The target is a DUF2059 domain-containing protein from Acinetobacter, possibly just one domain of it. The site is mostly helical, with nonpolar and aromatic surfaces bordered by charged residues.

Target sequence: MDYKYTLSLFFGLFFFSLTSACAKPAKPETINKYLEVTHSRETFELLHEIRKAYYLELATQRVLYHIQAPTLDARLLTPQQYQVAERIAALYLKEDPIFSSSEKQYQLVFKQLQQYVSEESLLYFIEHYQTESGQILVKKNLLKELYLADHLPKLLTNYLDESKFMLYIFRDILTYKKPYTGEQ

Starting design, a 65-residue minibinder: MKKISPQAKKDLKLLAKASSYFSIWIAFGLLAGSKDFLSEEDLEEIASEFDDDELKEVFEEFSKD

Folding the sequences together gives this model.
């Protein structure tokens, strides 16, 4: 009697423990492998450079607007005014919560993978991505990743707070605040 | 069409529910690698975890062929 019921309880507890074993978090080496097979460092460097160019364009337009230039043509800036735009762009990039550096992107993605993705799942995707057909998908999806990098931050309510940068604009631009005269 | 593993689908749903830039980035990367493994039913199940209608629209657009 006791032997039979004891074994039944023990087997049930053992089986429940096995079925209740939670998925293990992805290991650091597995996360790094996933990021390697998906060429994530190359993508993060590309996204950083694209964002850097965007901020230079944005800062250039803000300087042109402030000096009341007749068009948004960067060739209308003096070298000193262009240097102001470059400093503003560098501040925008430094304060970007996503694209400020490729290494920051890597660290943030690493932490999210570690938080949300199991070792089992990540190994499953690595196995797929290591194949020839998987690598074709990685390359094909780059355009979708560029689309995401452009559109997804626009949906974030606190992505970029431009009021923080207006102080840098006022301080640096005040020496160049005279309206555009057309003399060059 | 092959089915995505149950654990991978669970992880995709958690990433979608988290709704941060990087959680969505990872979800979309995993989705891209699994398009041959996801049914329309699986895609709808994952998309239902998004809190924001615009984010759901971006996800649905990203998941198209």
């Amino acid at each position: 009697m006791d032997y039979k019921y004891t074994l039944s309880l023990f087997f049930g507890l053992f089986f429940f423990s096995l079925t209740s074993a939670c998925a293990k978090p992805a290991k650091p080496e597995t996360i790094n492998k996933y990021l390697e097979v998906t060429h994530s460092r190359e993508t993060f460097e590309l996204l950083h450079e694209i964002r850097k160019a965007y901020y230079l364009e944005l800062a250039t337009q803000r300087v042109l607007y402030h000096i009341q230039a007749p068009t948004l043509d960067a060739r209308l800036l003096t070298p000193q005014q262009y240097q102001v735009a470059e400093r503003i762009a560098a501040l925008y990039l430094k304060e970007d919560p996503i694209f400020s550096s490729s290494e920051k992107q890597y660290q943030l993605v690493f932490k999210q993978l570690q938080q949300y993705v199991s070792e089992e799942s990540l190994l499953y995707f690595i196995e797929h991505y290591q194949t020839e057909s998987g690598q074709i998908l990685v390359k094909k999806n780059l355009l979708k990743e560029l689309y995401l990098a452009d559109h997804l931050p626009k949906l974030l309510t606190n992505y970029l707070d431009e009021s923080k940068f207006m102080l840098y604009i006022f301080r640096d631009i005040l020496t160049y605040k005279k309206p555009y005269t057309g003399e060059q | 069409m092959k089915k995505i593993s149950p654990q991978a689908k669970k992880d995709l749903k958690l990433l979608a529910k988290a709704s941060s830039y990087f959680s969505i980035w990872i979800a979309f990367g995993l989705l891209a690698g699994s398009k041959d493994f996801l049914s329309e039913e699986d895609l709808e199940e994952i998309a239902s975890e998004f809190d924001d209608d615009e984010l759901k629209e971006v996800f649905e657009e990203f998941s198209k062929d």

The binder's second helix lies across the target's Ile98, Val109, Leu148 and Leu152. Its first helix runs past the target's Tyr116 to Ser121, and its fourth sits beside the target's Lys144 and Leu155. All structures here are predictions, and each binding outcome is computed from the modelled interface, not measured.

## Mutant 1

With F22Y, L30A and E61M, predicted binding is about unchanged, and the starting design stays. The binder's Phe22 touches the target's Ile98, Leu108, Val109 and Gln112, while Tyr22 keeps only Ile98. Ala30 trades side-chain packing for backbone hydrogen bonds, and Met61 has no lasting contact. A new salt bridge from the binder's Lys2 to the target's Glu127 may offset the losses.

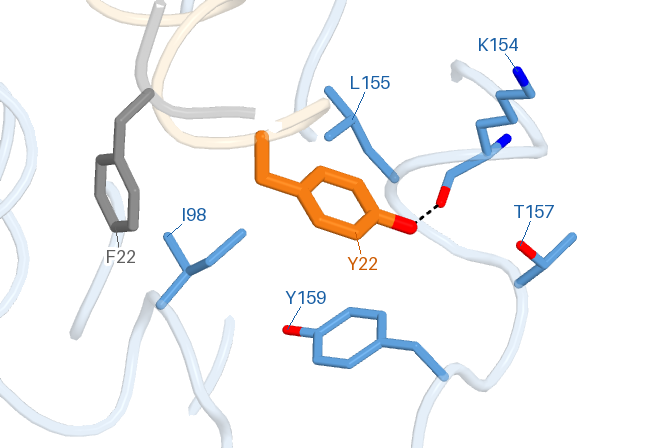
F22Y near the target's Ile98 and Leu155, with the old binder overlaid on the new pose, the old side chain gray, the new orange and target residues blue. These views use one predicted model apiece and draw its polar contacts as dashes; a bond that most other predictions lack is treated as absent in the text.

## Mutant 2

S20N, F37Q and V58L make predicted binding stronger, and this becomes the best design so far. Asn20 preserves a hydrogen bond to the target's Gln112, and Gln37 swaps aromatic packing for a hydrogen bond to the target's Tyr124. Where Val58 only grazes the target's Tyr147 and Leu148, the longer Leu58 rests against both and reaches Leu152. Better filling plausibly helps, though no mutation is isolated.

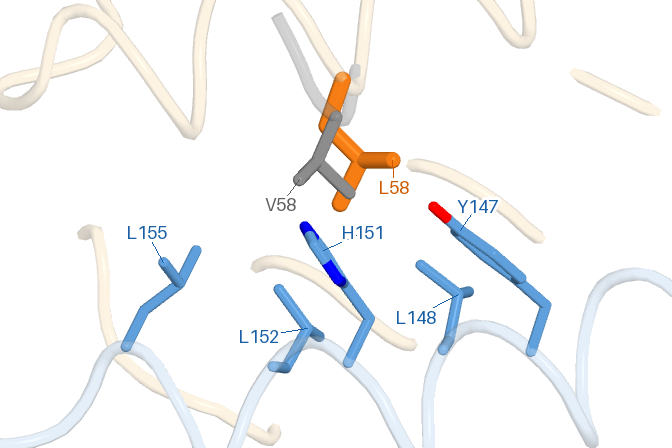
V58L beside the target's Tyr147, Leu148 and Leu152.

## Mutant 3

Predicted binding is much weaker with Q7E and F22L, which are dropped. No reliable pose emerges, so explanations are tentative. Glu7 would put a negative charge beside the target's Glu120, and Leu22 would remove a broadly contacting ring.

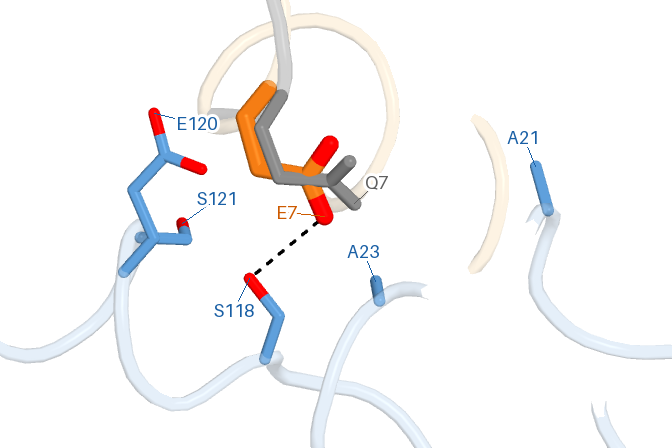
Q7E with the target's Ala23, Ser118, Glu120 and Ser121.

## Mutant 4

L14V, F28V and A32Y give far weaker predicted binding and are discarded. Val14 settles against the target's Tyr116, and Tyr32 adds contact with the target's Lys144. However, Val28 loses the target's Leu148, which Phe28 covers, and the binder's Asn20 loses its hydrogen bond. These losses may outweigh the gains.

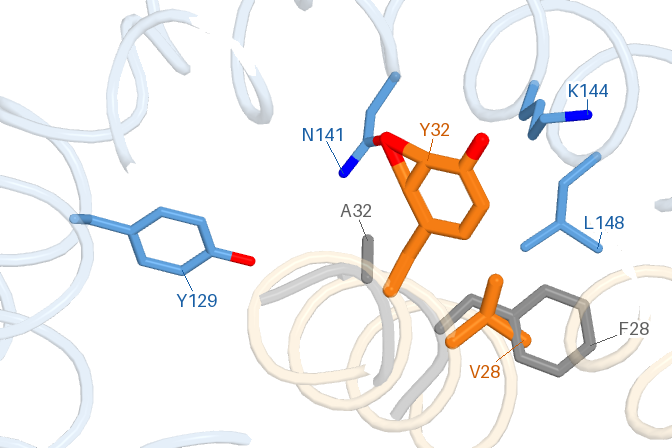
A32Y and F28V near the target's Asn141, Lys144 and Leu148.

## Mutant 5

A8G, Y21M and F22L weaken predicted binding sharply and are not kept. The complex cannot be modelled with confidence. The binder's Tyr21 and Phe22 normally cover a nonpolar patch including the target's Ile98, Phe99 and Leu108, which non-aromatic replacements may fill poorly. Gly8 could also loosen the first helix.

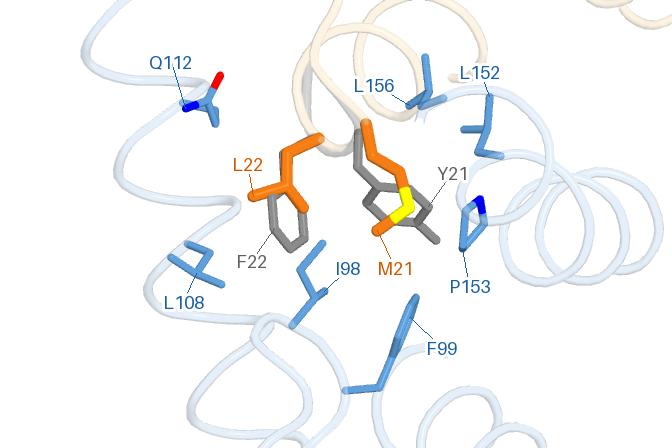
Y21M and F22L among the target's Ile98, Phe99, Leu108 and Leu152.

## Mutant 6

For K2R, F28Y and D65Y, predicted binding is much weaker, so the best design so far stands. There is no dependable pose. Arg2 retains the charge that pairs with the target's Glu127, Tyr28 would bring a hydroxyl toward the target's Leu148, and Tyr65 removes an acid near the target's Lys144. The cause is unresolved.

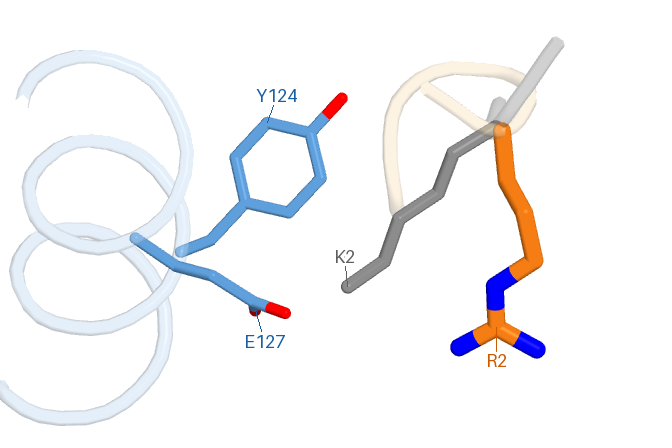
K2R next to the target's Tyr124 and Glu127.

## Mutant 7

The combination N20Y, Y21W and I26V is set aside, with far weaker predicted binding. Its placement is uncertain. Tyr20 replaces the amide that bonds to the target's Gln112, Trp21 enlarges an already well-surrounded ring, and Val26 shortens a side chain touching the target's Val109 and Leu113. Any of these could spoil the fit.

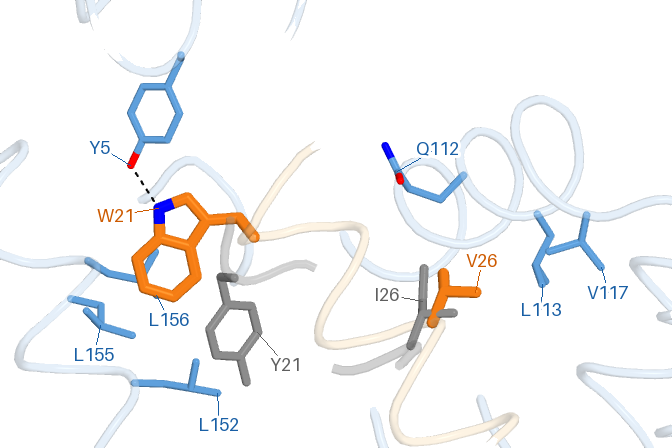
Y21W and I26V with the target's Gln112, Leu113, Leu152 and Leu156.

## Mutant 8

L55I alone makes predicted binding much stronger, giving a new best design so far. Leu55 leans on the target's Leu155, while Ile55, which branches closer to the backbone, only brushes Leu152 and Leu155. The binder's Lys35 is no longer close to the target's Lys144, perhaps easing repulsion, but Gly33 loses a hydrogen bond. The contacts do not explain so large a gain.

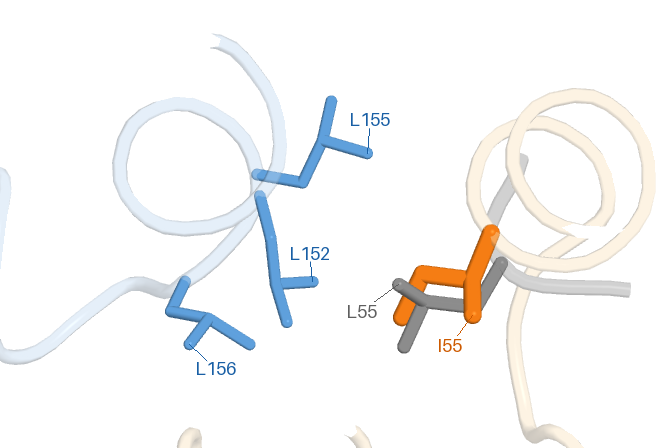
L55I beside the target's Leu152, Leu155 and Leu156.

## Mutant 9

With A8L, L30V and L58V, predicted binding becomes far weaker, and none is retained. Leu8 adds contact with the target's Tyr124 but loses the backbone hydrogen bond to Ser121. Val30 no longer reaches the target's Tyr34. Val58 merely skims the target helix that Leu58 contacts from Tyr147 to Leu155, consistent with leucine fitting better there.

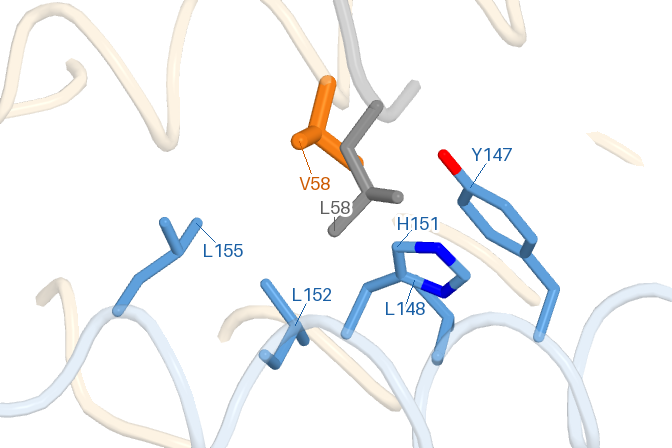
L58V facing the target's Tyr147, Leu148, His151, Leu152 and Leu155.

## Mutant 10

L15W, G29L and S63Y leave predicted binding much weaker and are abandoned. No trustworthy pose is found. All add bulk: Trp15 by the target's Tyr116 and Val117, Leu29 where the binder's backbone bonds to the target's Tyr129, and Tyr63 near the target's Lys144. Crowding is a possible cause.

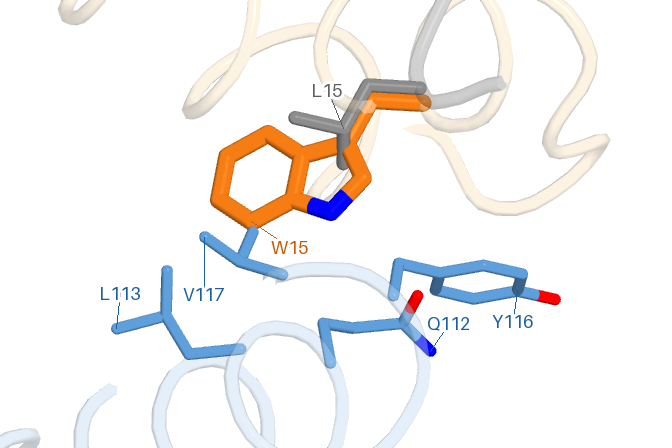
L15W near the target's Leu113, Tyr116 and Val117.

## Mutant 11

Predicted binding weakens greatly with M1E, L14I and F62Q, so these are dropped. Position 1 stays free of the target, and Ile14 sits more closely against the target's Tyr116. Polar Gln62 keeps the target's Lys144 but loses Phe62's contact with Leu148, and the binder's Leu58 loses the target's Leu152. Reduced nonpolar cover may be responsible.

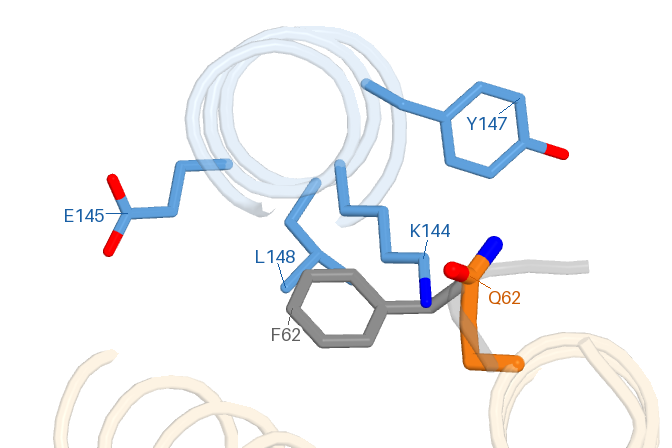
F62Q beside the target's Lys144, Tyr147 and Leu148.

## Mutant 12

W25I and D52N yield stronger predicted binding, and both enter the best design so far. Ile25 gives up tryptophan's contacts with the target's Thr43, Phe44 and Leu47, keeps Glu145 and Leu148, and adds Leu152. Asn52 lightly touches the target's Leu155, and the binder's Ser5 gains a hydrogen bond to the target's Glu120. The smaller residue at 25 may let the binder seat differently, although Asn52 could contribute.

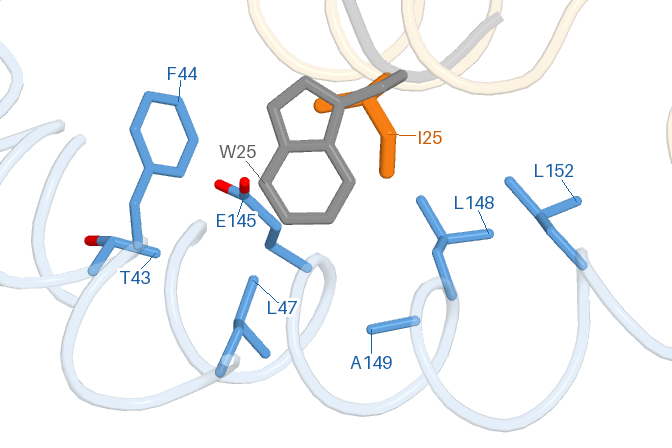
W25I among the target's Phe44, Leu47, Glu145, Leu148 and Leu152.

## Mutant 13

F22Y, G33A and I55L make predicted binding far weaker and are not adopted. Tyr22 loses the target's Gln112, and Ala33 replaces a backbone hydrogen bond to the target's Tyr129 with packing. Leu55 loses the target's Leu152, which Ile55 now contacts. That reversal is a suspect, given mutant 8, and the bond from the binder's Ser5 also disappears.

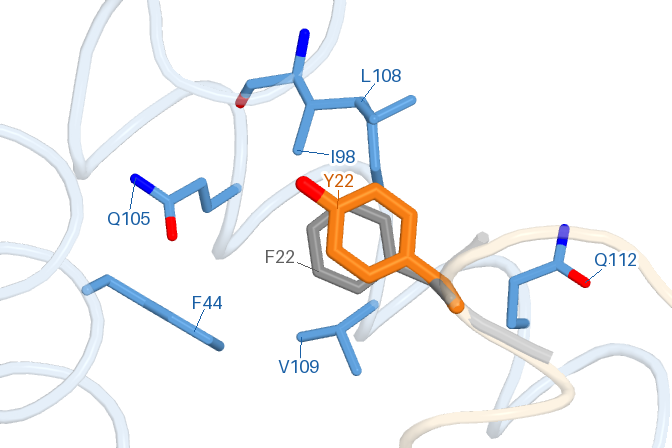
F22Y with the target's Ile98, Leu108, Val109 and Gln112.

## Mutant 14

Pairing F22Y with G29K gives much weaker predicted binding, and the best design so far is unchanged. Tyr22 again misses the target's Gln112. Lys29 keeps the backbone bond to the target's Tyr129 and adds a salt bridge to Glu145, but the binder's Ser5 separates from the target's Glu120.

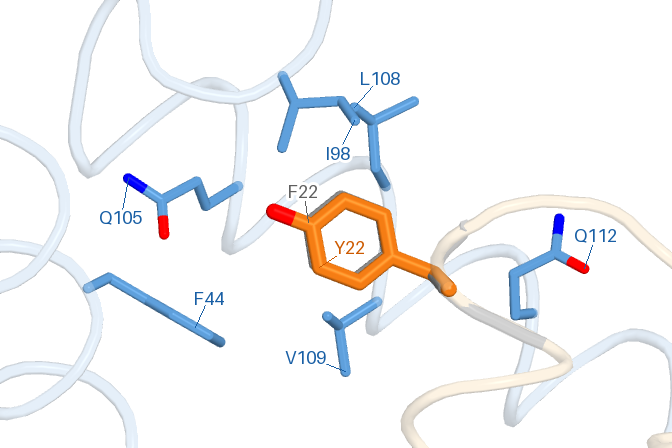
F22Y near the target's Ile98, Gln105, Val109 and Gln112.

## Mutant 15

With G29K alone, predicted binding is far weaker, and it is rejected. The salt bridge to the target's Glu145 forms again, yet the binder's Phe22 loses the target's Gln112 and Ser5 loses Glu120. Lys29 could therefore account for mutant 14 by itself. Together with G29L, this suggests that a large side chain here disturbs how the helix sits.

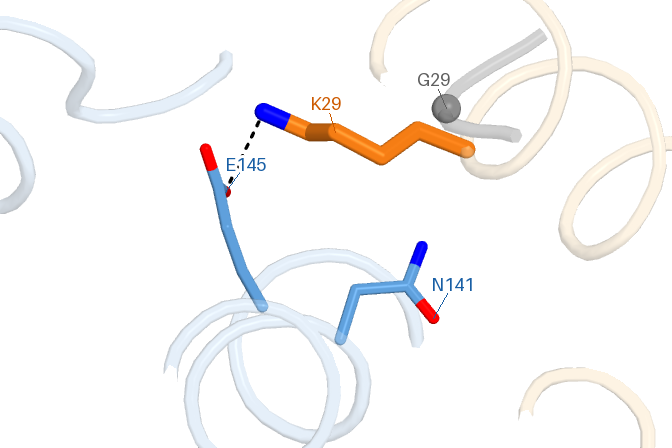
G29K beside the target's Asn141 and Glu145.

## Mutant 16

K2L and Q37I weaken predicted binding substantially and are not carried forward. Leu2 lacks Lys2's salt bridge to the target's Glu127 and its contact with Tyr124. Ile37 touches that tyrosine but cannot make glutamine's hydrogen bond, and the binder's Ser5 again loses the target's Glu120. This edge appears to prefer polar partners.

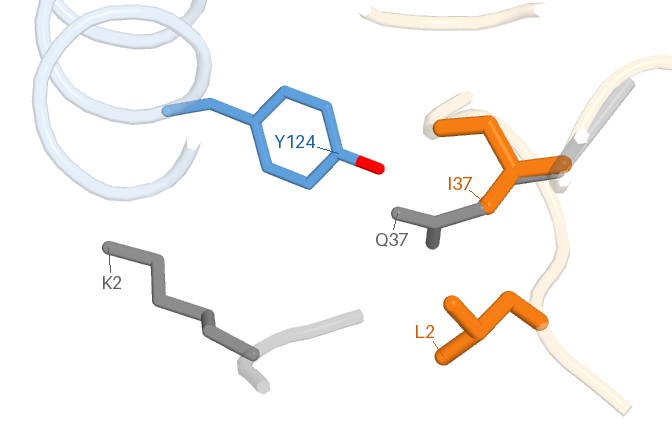
K2L and Q37I around the target's Tyr124, with the old binder overlaid on the new pose.

## The resulting design

Mutant 12 is the best overall, carrying S20N, W25I, F37Q, D52N, L55I and V58L. Its interface is confidently modelled, and its predicted binding is much stronger than the starting design's.

Final sequence: MKKISPQAKKDLKLLAKASNYFSIIIAFGLLAGSKDQLSEEDLEEIASEFDNDEIKELFEEFSKD

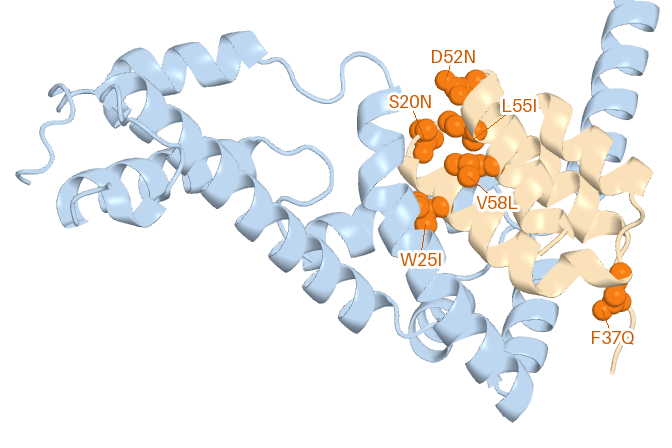
The final complex, with the target pale blue, the binder pale orange and side chains that differ from the start as orange spheres.

## What this target wants

The predictions favor a nonpolar second helix on the binder: aromatic residues at 21 and 22 over the target's Ile98 region, Ile25 and Phe28 against its Leu148, Ile26 against its Val109, and Leu30 against its Phe125. On the fourth helix, they favor Ile55, Leu58 and Phe62 along the target's Lys144 to Leu155.

Around this core, the preferred designs pair polar side chains: the binder's Lys2 with the target's Glu127, Ser5 with Glu120, Asp11 with Ser118 and Ser121, Asn20 with Gln112, and Gln37 with Tyr124.

The clearest predicted preferences, each tested alone, are isoleucine over leucine at binder position 55 and glycine over lysine at 29, even though lysine offers a salt bridge. More tentatively, since the mutations came in groups, the predictions argue against leucine at 22, valine at 28 or 58, an acid at 7, and nonpolar replacements at 2 and 37.